Nanobody edits against a DUF1797 family protein

The target is a DUF1797 family protein from Bacillaceae.

Target sequence: MEFAKIRHLAEELKEVPYIGSDVTHVFKLEDRKLLSLKYSRDLKLFQVTRIEGQIVTDYTQAEQAAAEIQYVLESYSEK

Starting nanobody sequence: EVQLVESGGGVVQPGGSLRLSCAASGFSLSIYSAYWYRQAAGIERELIASIKLSGRIYYVDSVKGRFTISRDNSENTMYLQMNSLRAEDTGLYYCAAERQIRDPYVDVIAEYWGQGTLVTVSS

Computed backbone of the complex, before any changes:
């Protein structure tokens, strides 16, 4: 998946007002769920979860979150 | 903007009736599964009724036969008709909507909640 598309998805999460609600994007490769992305309006952070191991990393910028997501997706697609 | 807003709560005597509304804006409720929860003080939030996207309806045993969930797609609104109310029905009532949008590369899980409407059943 192209970096520009991933960044666009992340930016959209910031701009949609969610009152008491949550939208999560789940990134997949061949039906395997690898990462999830959401935006915490309370913390003003993108939260990227590596689903294997349940590792959560916070980013202040959409570009940073997108870079991790792209990196992980590319790593799995090379296998 | 995406929003669920509950209304219709209030104070009612035992044996009375209330009709709760859950109005959706910013999305079409007709393509979501929809849920009513309630929360009494000091107790975890309990699912009491749902209407799935398939049309399948669920009620918890304590409300079965007394409560009726329905949906009006033309008004983008879900309802809970509550009859034969009891003191134990007192609590904060929430509506929720959920949909998983599948895509070959990126699924979207949308889970929207209202802020709740208070129902008090007292003599």
């Amino acid at each position: 998946m192209e970096f520009a598309k991933i960044r666009h998805l992340a930016e959209e999460l910031k701009e949609v007002p969610y009152i008491g609600s949550d939208v999560t994007h789940v990134f997949k490769l061949e039906d395997r769920k690898l990462l999830s992305l959401k935006y915490s309006r309370d913390l003003k952070l993108f939260q990227v979860t590596r689903i294997e191991g349940q590792i959560v990393t916070d980013y202040t910028q959409a570009e940073q979150a997108a870079a991790e997501i792209q990196y992980v997706l590319e790593s799995y697609s090379e296998k | 903007e995406v929003q669920l807003v509950e209304s219709g709560g209030g104070v009612v005597q035992p044996g009375g009736s209330l009709r709760l509304s859950c109005a959706a804006s910013g999305f079409s409720l007709s393509i979501y599964s929809a849920y009513w929860y309630r929360q009494a003080a000091g107790i975890e939030r309990e699912l009491i009724a749902s209407i799935k996207l398939s049309g399948r309806i669920y009620y918890v045993d304590s409300v079965k036969g007394r409560f009726t969930i329905s949906r009006d797609n033309s008004e983008n609104t879900m309802y809970l008709q509550m009859n034969s109310l009891r003191a134990e029905d007192t609590g904060l009532y929430y509506c929720a909507a959920e949909r998983q949008i599948r895509d070959p590369y990126v699924d979207v899980i949308a889970e929207y909640w209202g802020q709740g409407t208070l129902v008090t059943v007292s003599s």

Every verdict on binding here, like every structure, comes from prediction rather than measurement.

The first mutant applies D103Y and V108L to CDR3 of the starting design, our initial baseline. Binder Asp103 makes a backbone hydrogen bond to target Lys28, and binder Val108 rests against target His25. Following these edits, predicted binding is reduced. The mutant cannot be placed reliably on the target, and neither edit can be blamed alone.

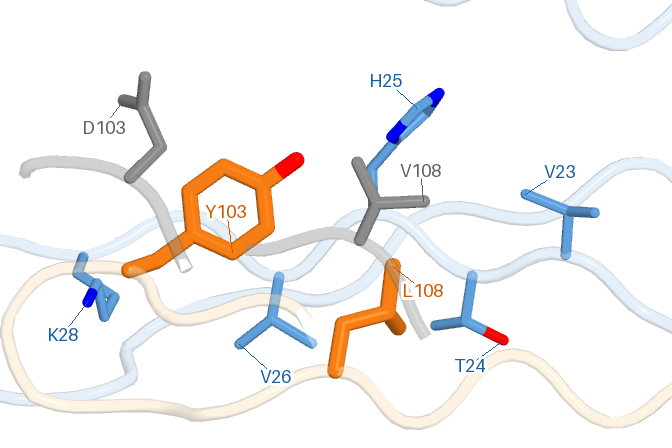
D103Y and V108L are laid onto the baseline pose near target His25 and Lys28, with old side chains gray, new ones orange and target residues blue. Throughout, dashed lines are the polar contacts of just the one model drawn; the text counts only contacts that most of the models share.

D107Q replaces binder Asp107, which pairs backbones with target Val26 and lies against target Lys28, forming a salt bridge. With this edit, the modelled hold loosens. No dependable pose emerges, but losing the negative charge beside the lysine is a likely cause.

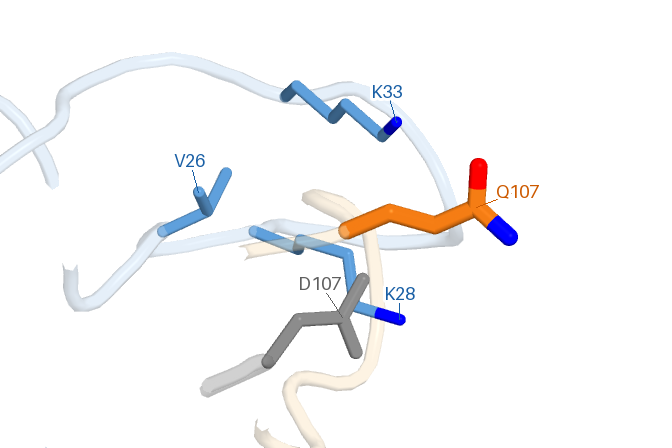
D107Q is laid onto the baseline pose beside target Val26, Lys28 and Lys33.

E111R reverses the charge of binder Glu111, whose backbone hydrogen-bonds to that of target Asp22. The change is neutral for predicted binding, so the baseline stays. Arginine keeps the bond, and binder Trp113 gains one to the same aspartate. A main-chain contact probably asks little of the side chain.

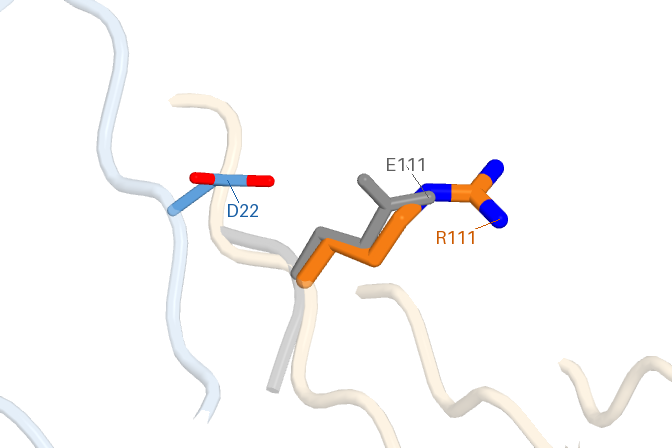
E111R is shown with target Asp22.

D107E lengthens the binder's salt-bridge partner for target Lys28 by one carbon while keeping its charge. In a word, the prediction is worse. The binding geometry is uncertain, but charge alone seems insufficient: the carboxylate may need aspartate's shorter reach.

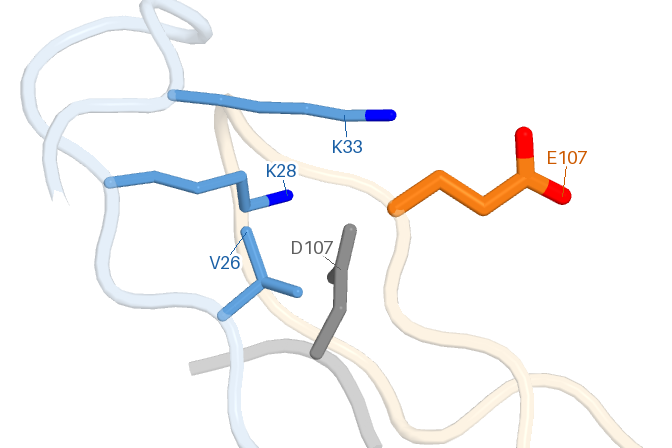
D107E is overlaid on the baseline pose near target Val26, Lys28 and Lys33.

D107F puts an aromatic ring in place of that same aspartate, beside target Val26 and Lys28. Following this edit, computed binding is greatly reduced. No reliable complex is found. Phenylalanine cannot form the salt bridge, and its bulk may also disturb the backbone pairing.

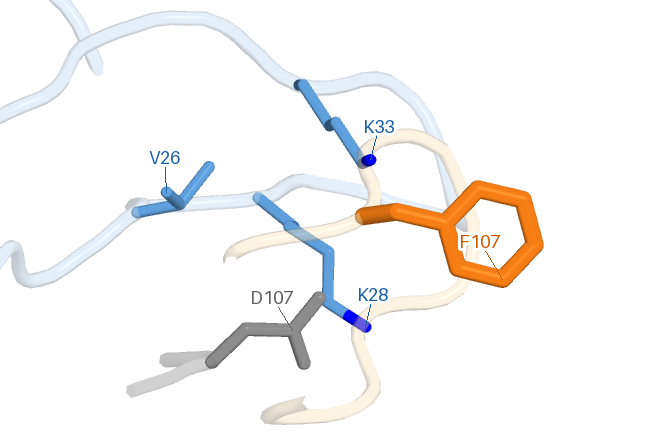
D107F is overlaid on the baseline pose near target Val26, Lys28 and Lys33.

E111L places a hydrophobic residue where binder Glu111 pairs with target Asp22. The predicted hold is unchanged, and the edit is not kept. Again the backbone bond survives and binder Trp113 adds a hydrogen bond to that aspartate, supporting the idea that this position works through its main chain.

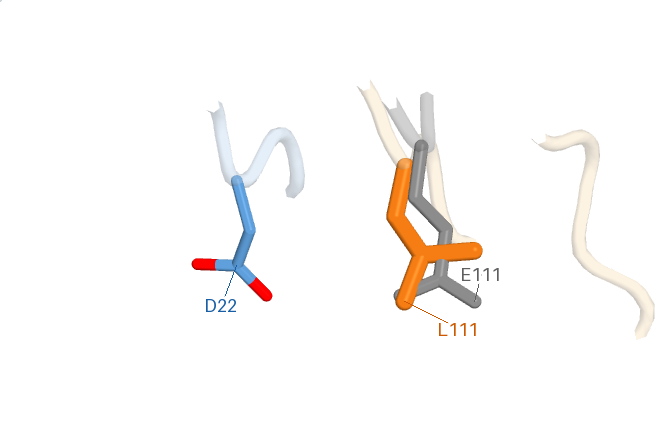
E111L is shown with target Asp22.

The next mutant combines D107V and Y112Q. Binder Asp107 bridges to target Lys28, while binder Tyr112 leans on target Ser21. The pair hurts predicted binding and leaves the pose unresolved. Losing the salt bridge would fit the earlier mutants, though the two effects cannot be separated.

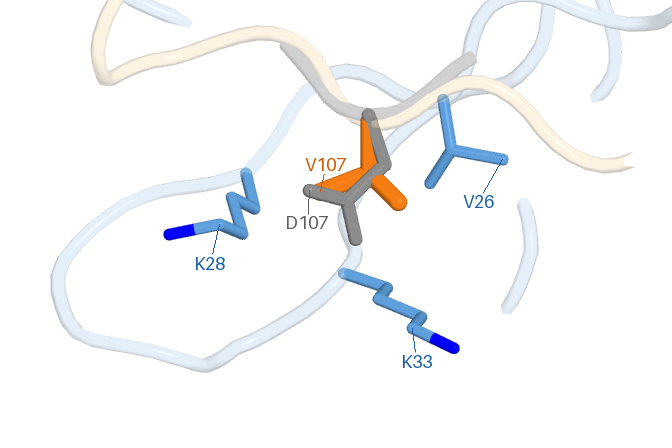
D107V is shown with target Val26, Lys28 and Lys33.

A110I enlarges binder Ala110, which only grazes target Asp22 and Val23. The computed verdict is better, and this mutant becomes the baseline. Isoleucine merely brushes target Asp22 in this model, so the contacts do not explain the gain. One possibility is that its beta-branched side chain favors the extended backbone needed for strand pairing.

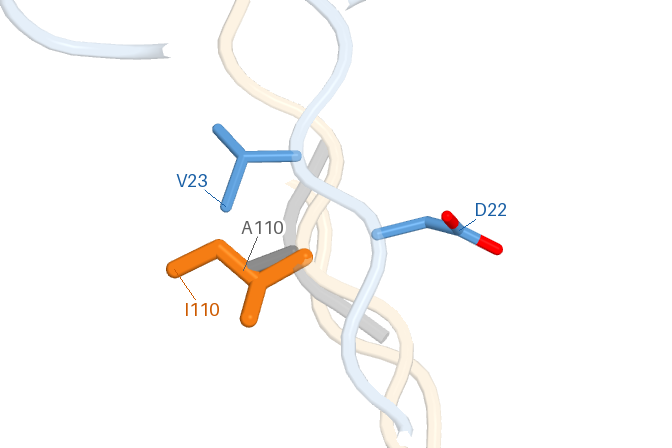
A110I is shown with target Asp22 and Val23.

D103G and V108T come together. In the current baseline, binder Asp103 has its backbone bond to target Lys28, and binder Val108 lightly contacts target Val23, Thr24 and His25. Following these edits, predicted binding is enhanced, and both are carried forward. Glycine keeps the backbone bond, threonine lies against target His25 and hydrogen-bonds to it, and binder Ile109 loses its packing with target Val26. The new hydroxyl may help, as may glycine's flexibility, but this mutant isolates neither.

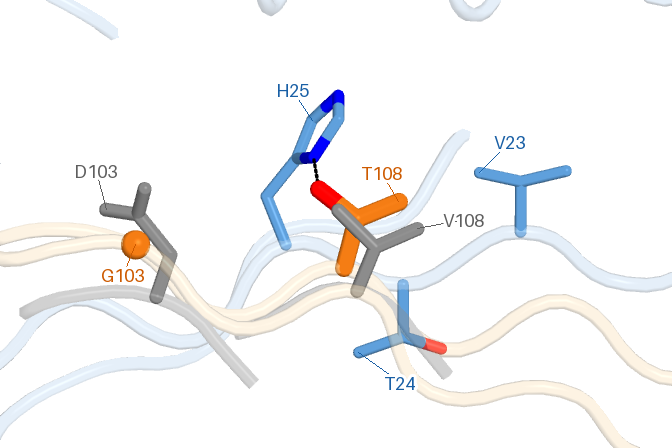
V108T and D103G are shown with target Val23, Thr24 and His25.

I110V trims binder Ile110, which now sits against target Val23. With this edit, the modelled hold is about the same, so isoleucine stays. Valine keeps the contact, suggesting that either branched hydrophobic side chain serves.

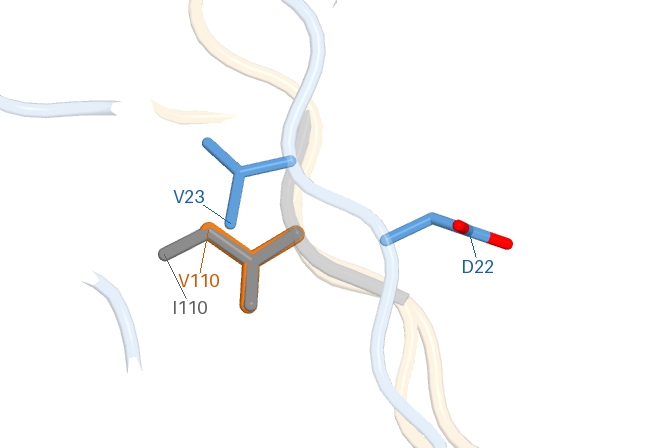
I110V is shown with target Asp22 and Val23.

T108L replaces binder Thr108, which both touches and hydrogen-bonds to target His25. The change hurts computed binding. Leucine gives up both interactions and settles against target Val23, while binder Ile109 regains target Val26. These greasy contacts apparently do not make up for leaving the histidine.

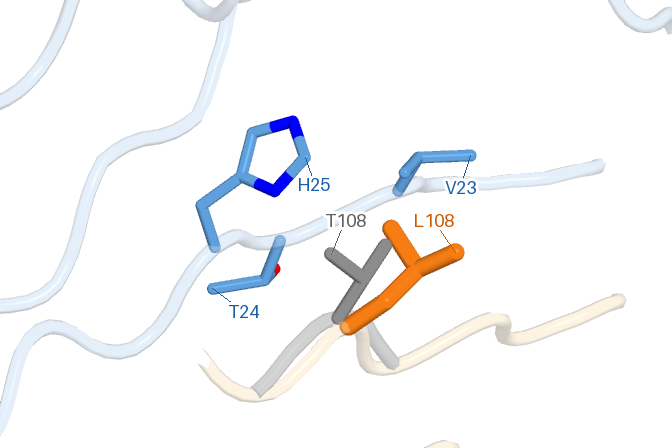
T108L is shown with target Val23, Thr24 and His25.

T108E offers target His25 a longer, acidic neighbor in place of the binder's threonine. Summed up in a word, the prediction is worse. Glutamate contacts target Val23 and His25 without the hydrogen bond, while binder Tyr105 and Ile109 pick up target Met1 and Val26, respectively. A well-placed hydroxyl seems worth more than the added packing.

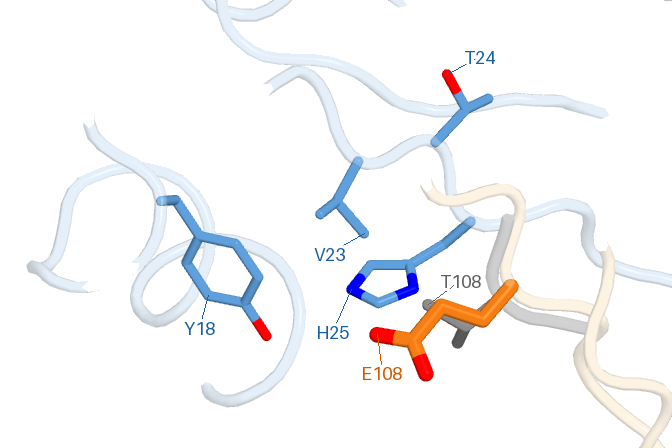
T108E is shown with target Tyr18, Val23, Thr24 and His25.

S54N alters binder Ser54, a CDR2 residue with no consistent target contact. Following this edit, predicted binding is essentially unaltered, and serine is retained. Asparagine makes no lasting contact either, presumably because the position lies outside the interface.

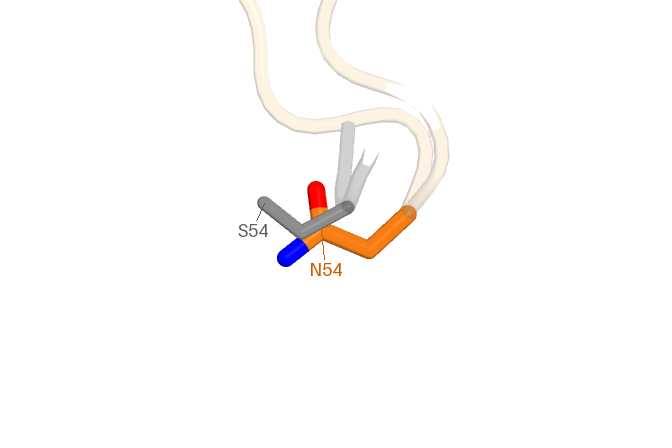
S54N is shown with no target residue near enough to draw.

T108Q and I109V change adjacent binder residues: Thr108, bonded to target His25, and Ile109, whose backbone pairs with target Thr24. With these edits, the computed hold loosens. Valine preserves the pairing, glutamine touches target Val23 and His25 without a hydrogen bond, and binder Tyr105 gains target Met1. The missing bond fits the other threonine replacements, although I109V may contribute.

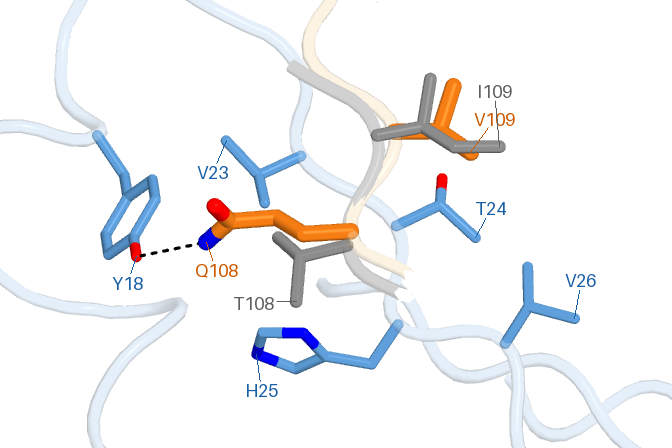
T108Q and I109V are shown with target Val23, Thr24, His25 and Val26.

D107N swaps the binder carboxylate facing target Lys28 for an amide of similar size. The change badly hurts predicted binding, and no trustworthy pose results. Since the shape is nearly preserved, lost charge is the likeliest cause. Why asparagine fares worse than glutamine is unexplained.

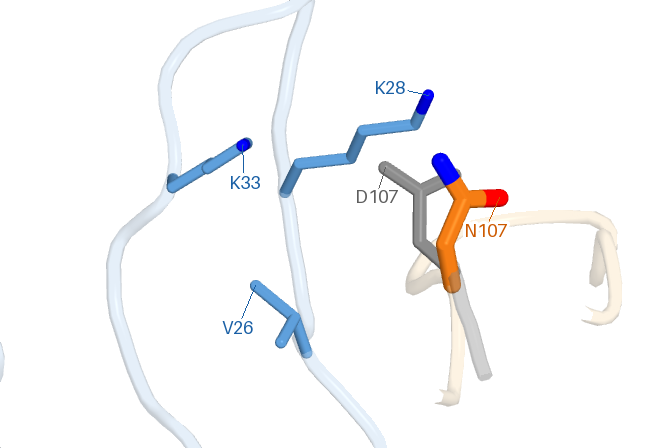
D107N is laid onto the baseline pose beside target Val26, Lys28 and Lys33.

E111K replaces binder Glu111, which pairs backbones with target Asp22 while holding a like charge close to it. The modelled result is neutral, and the baseline stands. Lysine keeps the pairing, and binder Trp113 gains a hydrogen bond to that aspartate. Any repulsion between the acids probably costs little, perhaps because water screens it.

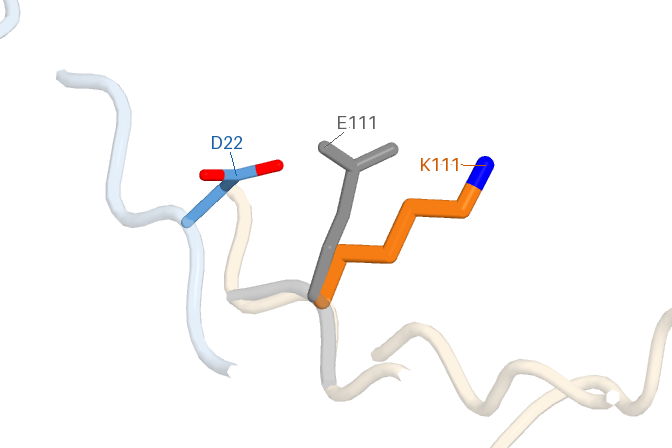
E111K is shown with target Asp22.

Y112N shrinks binder Tyr112, which in this baseline rests against target Tyr18 and Ser21. Following this edit, predicted binding is enhanced, and the mutant becomes the baseline. Asparagine hydrogen-bonds to target Ser21, though the ring's packing is gone and binder Trp113 loses a backbone bond with target Gly20. A small polar partner appears to suit this target loop better than an aromatic one.

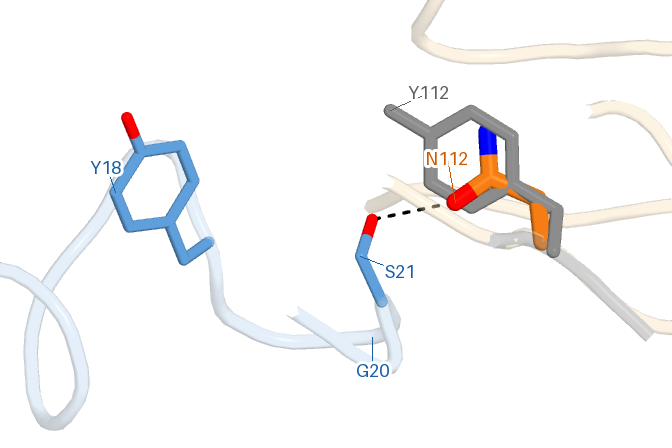
Y112N is shown with target Tyr18, Gly20 and Ser21.

I110K introduces a charge at binder Ile110, now nestled against target Tyr18 and Val23. With this edit, the predicted hold loosens sharply. The mutant has no well-defined placement, but a plausible reason is that these largely nonpolar neighbors cannot compensate lysine for shedding its water.

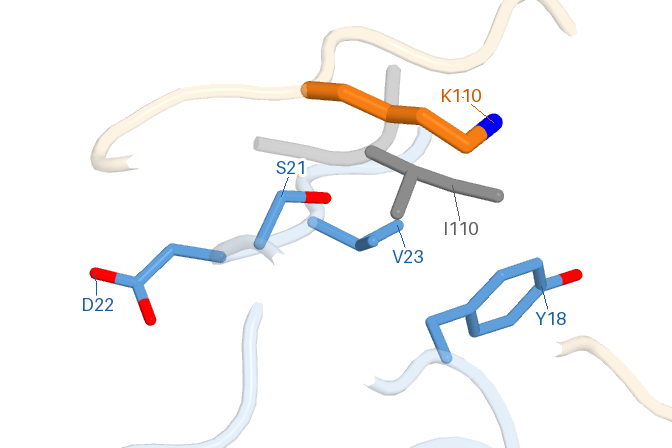
I110K is shown with target Tyr18, Ser21, Asp22 and Val23.

The best design overall carries D103G, V108T, A110I and Y112N. It is predicted to bind far better than the start, and its interface is modelled with confidence.

Final sequence: EVQLVESGGGVVQPGGSLRLSCAASGFSLSIYSAYWYRQAAGIERELIASIKLSGRIYYVDSVKGRFTISRDNSENTMYLQMNSLRAEDTGLYYCAAERQIRGPYVDTIIENWGQGTLVTVSS

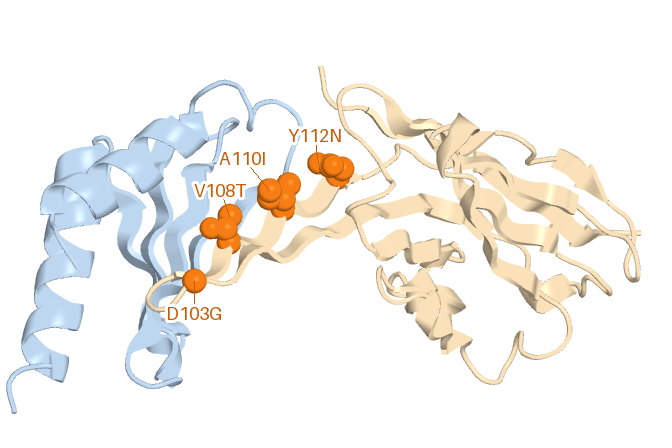
The final complex has the target pale blue and the binder pale orange, with side chains that differ from the start as orange spheres.

The predictions favor a binder whose CDR3 runs along a target strand, with binder Tyr105, Asp107, Ile109 and Glu111 pairing backbones with target Lys28, Val26, Thr24 and Asp22, respectively. Binder Val106, never edited here, adds packing against target Met1, Leu9, His25 and Phe27.

Among binder side chains, they favor aspartate at 107 for target Lys28, threonine at 108 for target His25, a branched hydrophobic residue at 110 for target Val23, and a small polar asparagine at 112 for target Ser21. Glycine fits at binder position 103, though its own contribution is unknown, and positions 111 and 54 tolerate the replacements tried.

The models argue against neutralizing or lengthening binder Asp107, trading the hydroxyl at 108 for a longer side chain, and placing lysine at 110. Extra contacts alone are a poor guide: what this target seems to want is an intact backbone pairing, with side chains matched to their neighbors in both chemistry and reach.